# Reading a minibinder interface on a helix-turn-helix regulator

The target is a helix-turn-helix transcriptional regulator from Hamadaea, possibly just one domain of it.

Target sequence: MAHDDCYGFVSDCRIRAVTELLSHTWDPVVLIALRPGPQRRSTLITAIGDISDKALTESLRRLTDRGLVTRTSESTARNVEYRLTPVGASLVQGPLATIGQWAMDHGDELLEPAAA

Starting binder: MEIEELIEIVKEYQREVQKLADKAPDEFKSEIAIIQIASHYPFGLDGIENPEILKKKIRLLKKLIEKLKASQ

The predicted pose of the binder on its target:
């Protein structure tokens, strides 16, 4: 059963979007991979490395559904590219950058086993 | 150690995390996501000139790998 963490923010659940992003191992990486600009699906697979086709497809679907990524097509259907929306770019430049730096600074502590 | 060698080590550990992450229990997902952000941001390793940054990424990835392997 999902608890609605957006109490009083029904039309704007951005806090929940951030926490849901962290519950999927690939979603932040896909967003970060789009930071340089629009990318084709094949370019994302190569650039991210060993992400599976299924994992990338599911990640792009979730990110598009949440309005963080948009899908564009050129004159042919096979030229589909993905890009960050303005909100997605803001998320990458703000919260994700901060989380990344925090993890660089404190990740050793985060990964330590709990005291017995 | 040379920057290029450190970059290759980071990439090797990133691949190992990917293999373990696909099989990891749900309770590890956020921890994996956070370390993945640290290891992939700002995206691309080739522009990183400070070897201490690369060494830190290596240490974090190695710790995560050890934790995930212990959980299985």
């Amino acid at each position: 059963m999902a608890h609605d963490d957006c109490y009083g923010f029904v039309s704007d659940c951005r806090i929940r979007a951030v926490t849901e992003l962290l519950s999927h191992t690939w979603d932040p990486v896909v967003l970060i991979a789009l930071r340089p600009g629009p990318q084709r699906r094949s370019t994302l697979i190569t650039a991210i490395g060993d992400i599976s086709d299924k994992a990338l497809t599911e990640s792009l679907r979730r990110l598009t559904d949440r309005g963080l990524v948009t899908r564009t097509s050129e004159s042919t259907a096979r030229n589909v590219e993905y890009r960050l929306t303005p909100v997605g770019a803001s998320l990458v430049q703000g919260p994700l950058a901060t989380i990344g730096q925090w993890a660089m600074d404190h990740g050793d502590e985060l990964l330590e086993p709990a005291a017995a | 150690m040379e920057i290029e060698e450190l970059i290759e080590i980071v990439k090797e550990y990133q691949r190992e995390v990917q293999k373990l992450a696909d099989k990891a229990p749900d309770e590890f997902k956020s921890e994996i996501a956070i370390i993945q952000i640290a290891s992939h941001y700002p995206f691309g390793l080739d522009g990183i000139e400070n070897p201490e940054i690369l060494k830190k990424k290596i240490r974090l990835l190695k710790k995560l790998i050890e934790k995930l392997k212990a959980s299985q």

Every structure and every binding outcome here is computed, a judgement of how good the interface looks to a model, and no experiment stands behind any of it.

## The loop after helix 2, with helices 2 and 3

What happens when S30->T/F43->H/L64->M/K67->S changes helix 2, the following loop and helix 3 together? The mutant ranks worse than the starting design, which remains the running best. Binder F43 had rested against the target's I32, A33, P36 and A47, while H43 only grazes R35. The S30 side chain gives up its H-bond to the backbone of the target's L22, though T30 still touches that residue. L64 had leaned on the target's L111 and K67 had brushed L110 and L111; M64 and S67 reach nothing steadily. Histidine is more polar than phenylalanine, which probably suits this greasy patch less, but four mutations share the result.

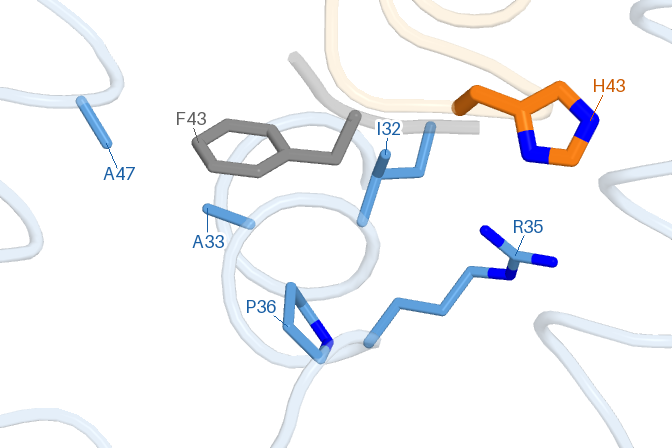
Close-up of F43->H with the target's I32, A33, R35, P36 and A47; the old side chain is gray, the new one orange and the target blue. Only one of the repeated predictions is pictured each time, with dashes for its possible hydrogen bonds; the discussion ignores those that don't recur across predictions.

What does E31->R/Y41->R/K63->I/K67->F do, with one change in helix 2, one in the loop and two in helix 3? It ranks about level with the running best, which stays in place. Binder R31 keeps E31's contact with the target's L111, adds L110 and H-bonds to the L110 backbone. R41 holds on to I32 and A97 but leaves R35. I63 loses K63's salt bridges to D108 and E112, yet still touches D108 and L111, and F67 now sits firmly against L111. Elsewhere, binder R59 loses its salt bridge to D108. The added nonpolar contact around L111 may offset the lost charge pairs.

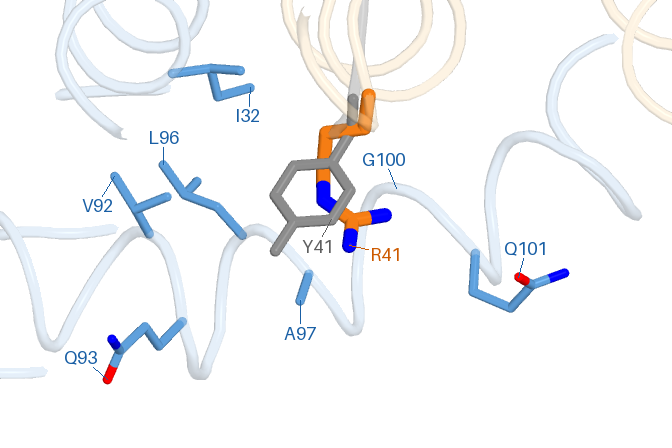
Close-up of Y41->R with the target's I32, V92, Q93, L96, A97, G100 and Q101.

And Y41->R on its own, in the loop? This mutant is predicted to bind far worse, and the running best is unchanged. Y41 had touched the target's I32, R35 and A97; with R41 alone, the model can't settle on where the binder sits, so there are no new contacts to trust. One plausible reason is that arginine brings a positive charge close to the target's own R35. The same mutation was tolerated alongside three others, where R41 no longer touched R35, so its cost seems to depend on its surroundings.

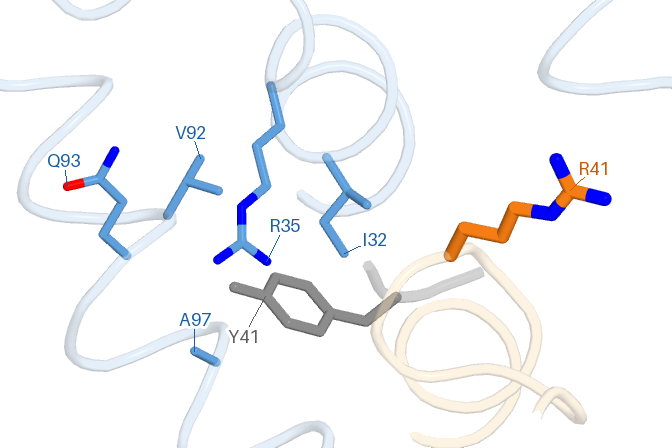
Close-up of Y41->R with the target's I32, R35, V92, Q93 and A97.

How does A33->M/A38->L/F43->I/K56->M fare, spread over helix 2, the loop and helix 3? It ranks far worse, so the running best stands. Before the change, binder A33 touches the target's L22, A38 touches M104, and F43 covers I32, A33, P36 and A47. K56 lies along M104, and its side chain H-bonds to that residue's backbone. Afterwards the predicted placement is too uncertain to read. Methionine and leucine are much larger than alanine and may crowd a close contact, but nothing here separates the four mutations.

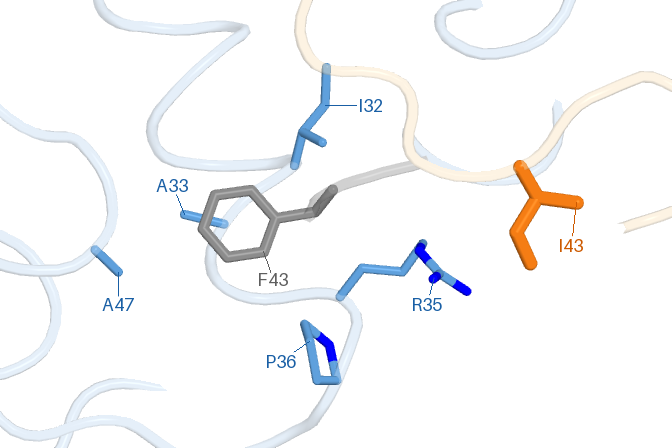
Close-up of F43->I, laid onto the earlier design's pose, with the target's I32, A33, R35, P36 and A47.

## Helix 2 against the target's L22, I99 and L111

What if I34->W/A38->V goes into helix 2 and I53->M/K56->V into helix 3? The mutant is predicted to bind far worse and is set aside. In the running best, binder I34 rests on the target's I99, while A38 and K56 meet M104, which I53 only grazes. None of the replacements has a reliable position in the model. Tryptophan is far bulkier than isoleucine and may not fit beside I99, though the other three mutations could contribute as well.

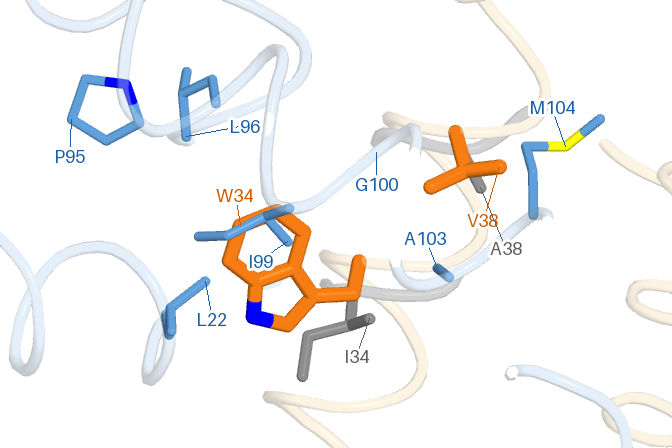
Close-up of I34->W and A38->V, laid onto the earlier design's pose, with the target's L22, P95, L96, I99, G100, A103 and M104.

Can helix 2 take S30->Y/E31->H/I32->W/I34->V, four mutations within five positions? The result ranks far worse, and the running best holds. S30 had H-bonded through its side chain to the backbone of the target's L22; E31 had met L111, I32 had met T25 and I34 had met I99. The model finds no dependable arrangement for the new set. Two large aromatic rings in place of smaller side chains may overfill this face, but the mutations can't be told apart.

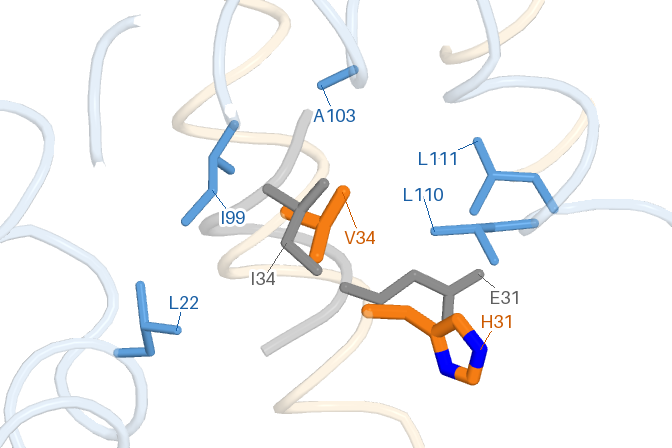
Close-up of I34->V and E31->H with the target's L22, I99, A103, L110 and L111.

## Helix 1 beside the target's W26 and D50

What does the single mutation Q18->V do in helix 1? It ranks better than the starting design and becomes the running best. Q18 had touched the target's W26 and D50, with a side-chain H-bond to the D50 backbone. V18 gives up that H-bond, stays on W26 and moves onto G49. Nearby, binder A21 now reaches W26 too, and binder R15 shifts from D50 to G49. A nonpolar side chain probably suits the large aromatic surface of W26 better than an amide does. As the only mutation, Q18->V accounts for the predicted gain.

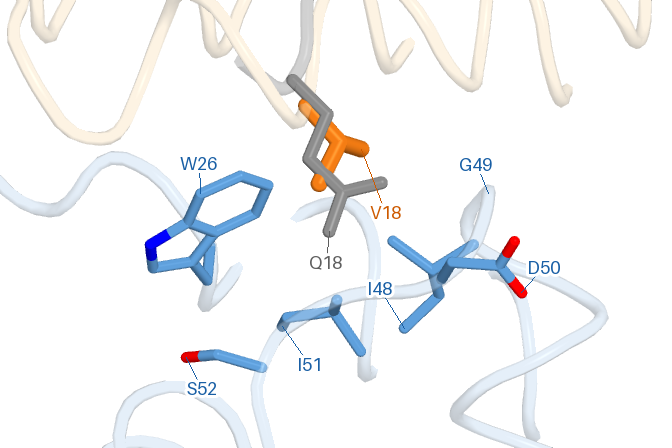
Close-up of Q18->V with the target's W26, I48, G49, D50, I51 and S52.

## Helix 3 beside the target's M104 and D108

Starting from the V18 design, what follows from Q14->Y/I32->S/K57->Q/L60->R in helices 1, 2 and 3? The mutant is predicted to bind far worse, so V18 alone is carried on. Binder Q14 had only skimmed the target's I48, but I32 had touched T25, K57 had touched M104, and L60 had covered M104, G107 and D108. After the change, the model offers no trustworthy pose. Two nonpolar side chains, I32 and L60, become polar or charged, which probably costs nonpolar contact, although the combination hides each share.

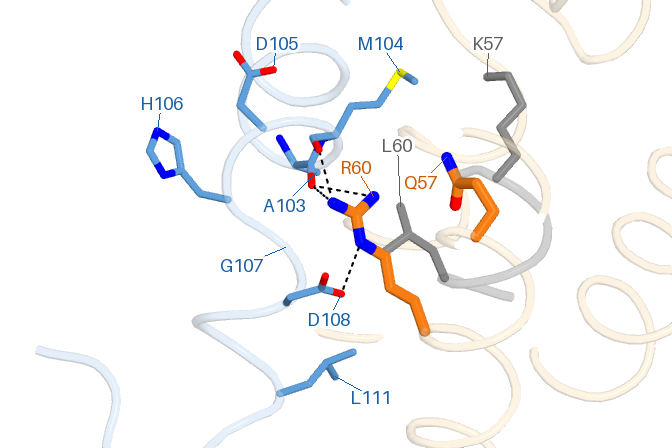
Close-up of L60->R and K57->Q with the target's A103, M104, D105, H106, G107, D108 and L111.

Does K56->L in helix 3 matter by itself? It ranks about the same, and the running best is not replaced. K56 lies against the target's M104 here, and L56 does likewise. There are small shifts elsewhere: binder F43 trades R35 for G100 and Q101, P42 picks up R35, A33 leaves P28, and A38 leaves A103. Both side chains have enough nonpolar length to cover a methionine, which may be why the swap is neutral.

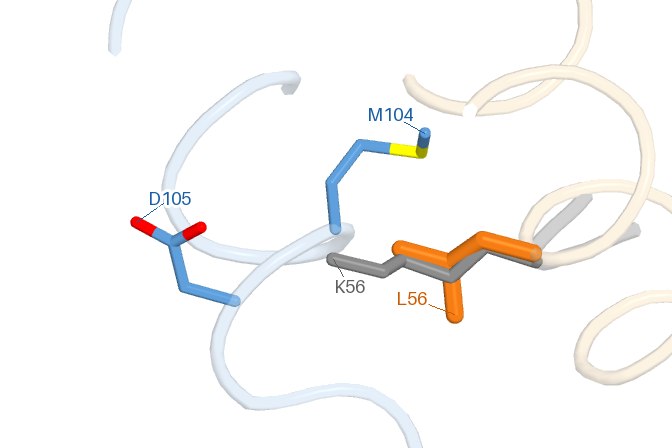
Close-up of K56->L with the target's M104 and D105.

## The chain start, helix 1 and the loop again

How does M1->P/R15->K/Y41->L perform, at the chain start, in helix 1 and in the loop? This mutant ranks better and becomes the running best. Neither M1 nor P1 has a steady target contact, and K15 stays on the target's G49 just as R15 did. The clearest local change is in the loop: Y41 had touched only A97 in the previous best, whereas L41 meets I32 and R35. P42 also gains R35, and F43 moves from R35 to G100 and Q101. On the other side, E31 loses L111 and A38 loses A103. Leucine's nonpolar side chain plausibly suits I32, but the gain belongs to the three mutations together.

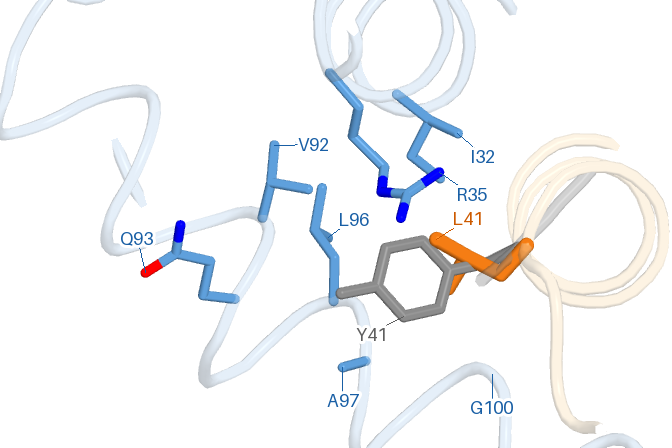
Close-up of Y41->L with the target's I32, R35, V92, Q93, L96, A97 and G100.

## Helix 2 near the target's W26 and V29

What does E2->T/Q36->M/I48->E bring, with Q36 in helix 2 and the other two in loops? It ranks about even with the running best, which is kept. Positions 2 and 48 have no steady target contact before or after. M36 moves from the target's V29 to W26, K15 gains D50, and A38 gains G100, while S30 loses its H-bond to the L22 backbone. Trading one nonpolar neighbor for another at position 36 may simply balance out.

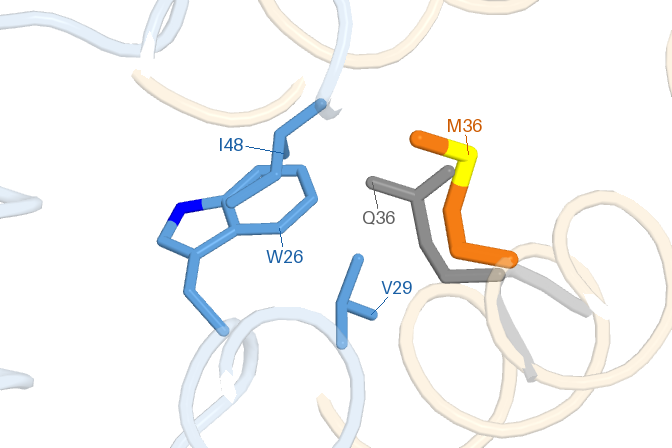
Close-up of Q36->M with the target's W26, V29 and I48.

What if Q36->M comes instead with I9->T in helix 1 and E31->I/H40->L in helix 2? The mutant I9->T/E31->I/Q36->M/H40->L is predicted to bind better and is the new running best. Position 9 has no steady target contact either way. E31 had only skimmed the target's L110 and L111, while I31 sits firmly on both. M36 now covers W26 as well as V29. H40 had touched V29 and I48, and L40 turns to I32. Binder K15 also gains D50, though S30 loses its H-bond to the L22 backbone. Nonpolar side chains replace polar or charged ones at three contact positions, a likely but unseparated source of the gain.

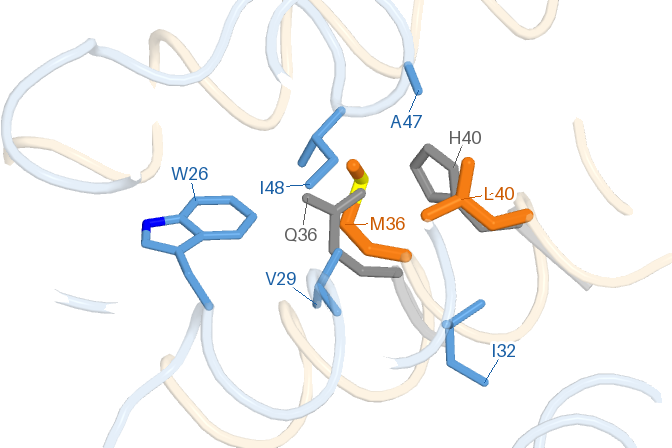
Close-up of H40->L and Q36->M with the target's W26, V29, I32, A47 and I48.

## Inside helix 2, with helices 1 and 3

Can I32->P sit within helix 2? It ranks far worse, and the running best stays. I32 had rested on the target's T25, which P32 only grazes. Binder K15 loses G49 and D50, including its salt bridge to D50. New contacts, with binder D22 reaching W26 through an H-bond and I37 touching L96, don't rescue the prediction. Proline fits poorly in the middle of a helix, so the damage probably spreads beyond its own side chain.

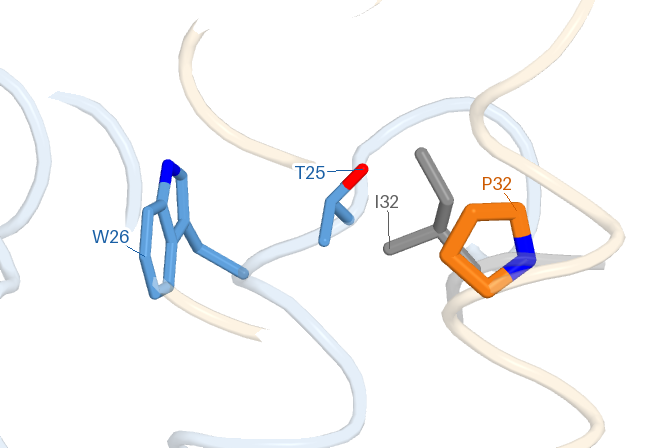
Close-up of I32->P with the target's T25 and W26.

How about A21->R/I37->K/L41->F/L64->Q, touching all three helices and the loop? The mutant is predicted to bind far worse and is not carried forward. Binder A21 had touched the target's W26; I37 had covered P28, V29 and I32; L41 had met I32; and L64 had met L111. The model can't place the changed binder with confidence. Putting lysine's charge among P28, V29 and I32 is probably unfavorable, but the other mutations may also count.

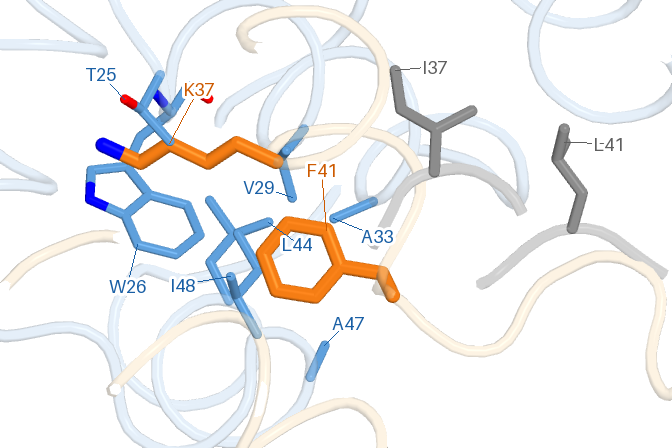
Close-up of I37->K and L41->F, laid onto the earlier design's pose, with the target's T25, W26, V29, A33, L44, A47 and I48.

Do Q14->H/A21->F in helix 1 and K56->Y in helix 3 change the picture? Together they rank worse, leaving the running best untouched. At the mutated sites the contacts look as good or fuller: H14 still skims the target's A47 and G49, F21 adds T25 to W26, and Y56 keeps its side-chain H-bond to the M104 backbone while adding D108. The losses lie elsewhere: K15's salt bridge to D50, I31's contact with L111 and I37's with V29. The larger side chains may push neighbors out of place, but the contacts don't settle it.

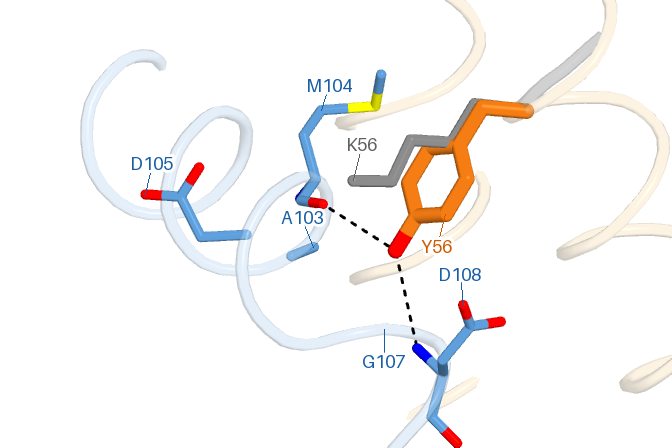
Close-up of K56->Y with the target's A103, M104, D105, G107 and D108.

What comes of Q14->Y in helix 1 with R59->H/K67->V in helix 3? This mutant ranks far worse, and the running best remains. Y14 gains a side-chain H-bond to the backbone of the target's I48, and V67 stays on L111 as K67 did. H59 has an H-bond to D108 where R59 had a salt bridge, and both K15 and V18 leave G49. Histidine is a less reliable positive charge than arginine, which may weaken the pairing with D108. That hardly explains so large a drop, and the contacts offer no fuller answer.

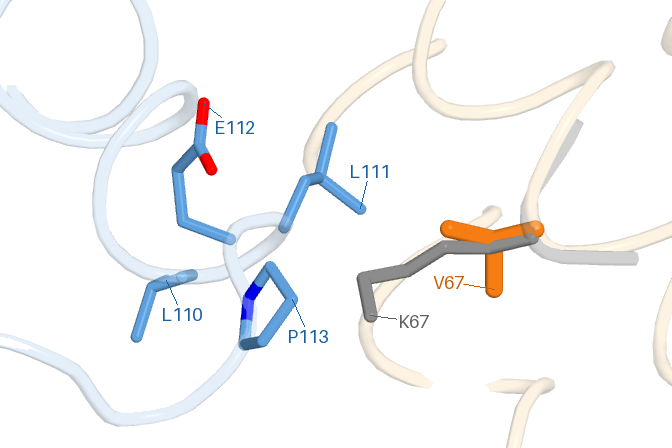
Close-up of K67->V with the target's L110, L111, E112 and P113.

Finally, what about V18->I/A24->S/M36->A/L40->M, in helix 1, the loop after it and helix 2? It is predicted to bind far worse, so the running best stands. I18 keeps the target's W26 but swaps G49 for I48. Position 24 has no steady contact in either form. M36 had covered W26 and V29, while A36 only brushes V29; M40 keeps I32 and adds V29. Binder K15 loses D50 and its salt bridge there. Alanine offers much less nonpolar surface than methionine, a possible part of the loss.

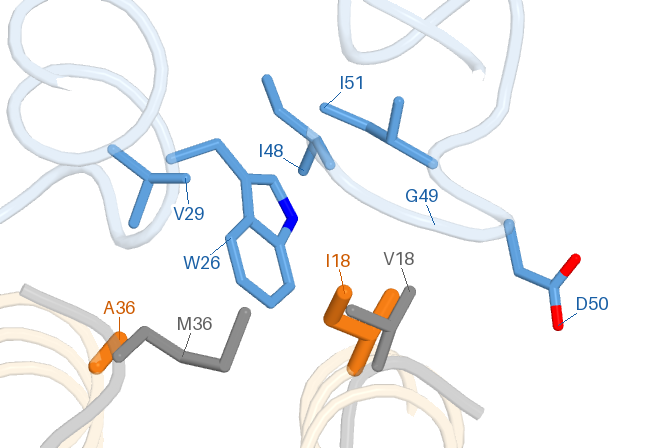
Close-up of V18->I and M36->A with the target's W26, V29, I48, G49, D50 and I51.

## What this target wants from a binder

The overall best is the I9->T/E31->I/Q36->M/H40->L mutant, which also carries Q18->V and M1->P/R15->K/Y41->L. It ranks far better than the starting design.

Final binder: PEIEELIETVKEYQKEVVKLADKAPDEFKSIIAIIMIASLLPFGLDGIENPEILKKKIRLLKKLIEKLKASQ

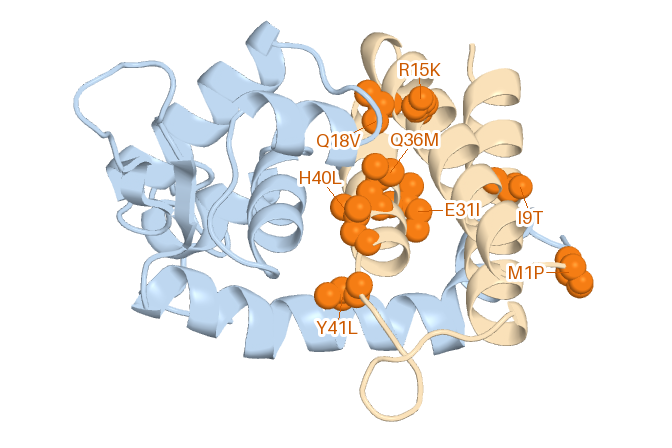
The whole final complex, with the target pale blue, the binder pale orange and the side chains that differ from the start shown as orange spheres.

The predictions favor a mostly nonpolar helix 2 with charges at the edges. The clearest single lesson is at binder position 18, where valine beats glutamine beside the target's W26. Nonpolar side chains at 31, 36 and 40 arrive together in a better-ranked design, facing L110 and L111, W26 and V29, and I32; how much each adds is unknown. Leucine at 41 also comes with a gain, while arginine there fails alone yet is tolerated in one combination.

Keep I32 in its helix and avoid proline there. I34 and I37 supply nonpolar contact, and A33 and A38 are small; every mutant that changes one of these four ranks far worse, though always alongside other mutations. F43 is worth keeping aromatic, since histidine and isoleucine both appear only in losing combinations.

At the edges, a positive side chain at 15 can pair with the target's D50, and R59 and K63 can pair with D108, K63 also with E112. These pairs look helpful rather than essential, as one mutant without the helix 3 pairs holds level. Position 56 is forgiving: lysine and leucine rank alike against M104. Above all, be wary of bulk, charge or several simultaneous changes in the middle of helix 2.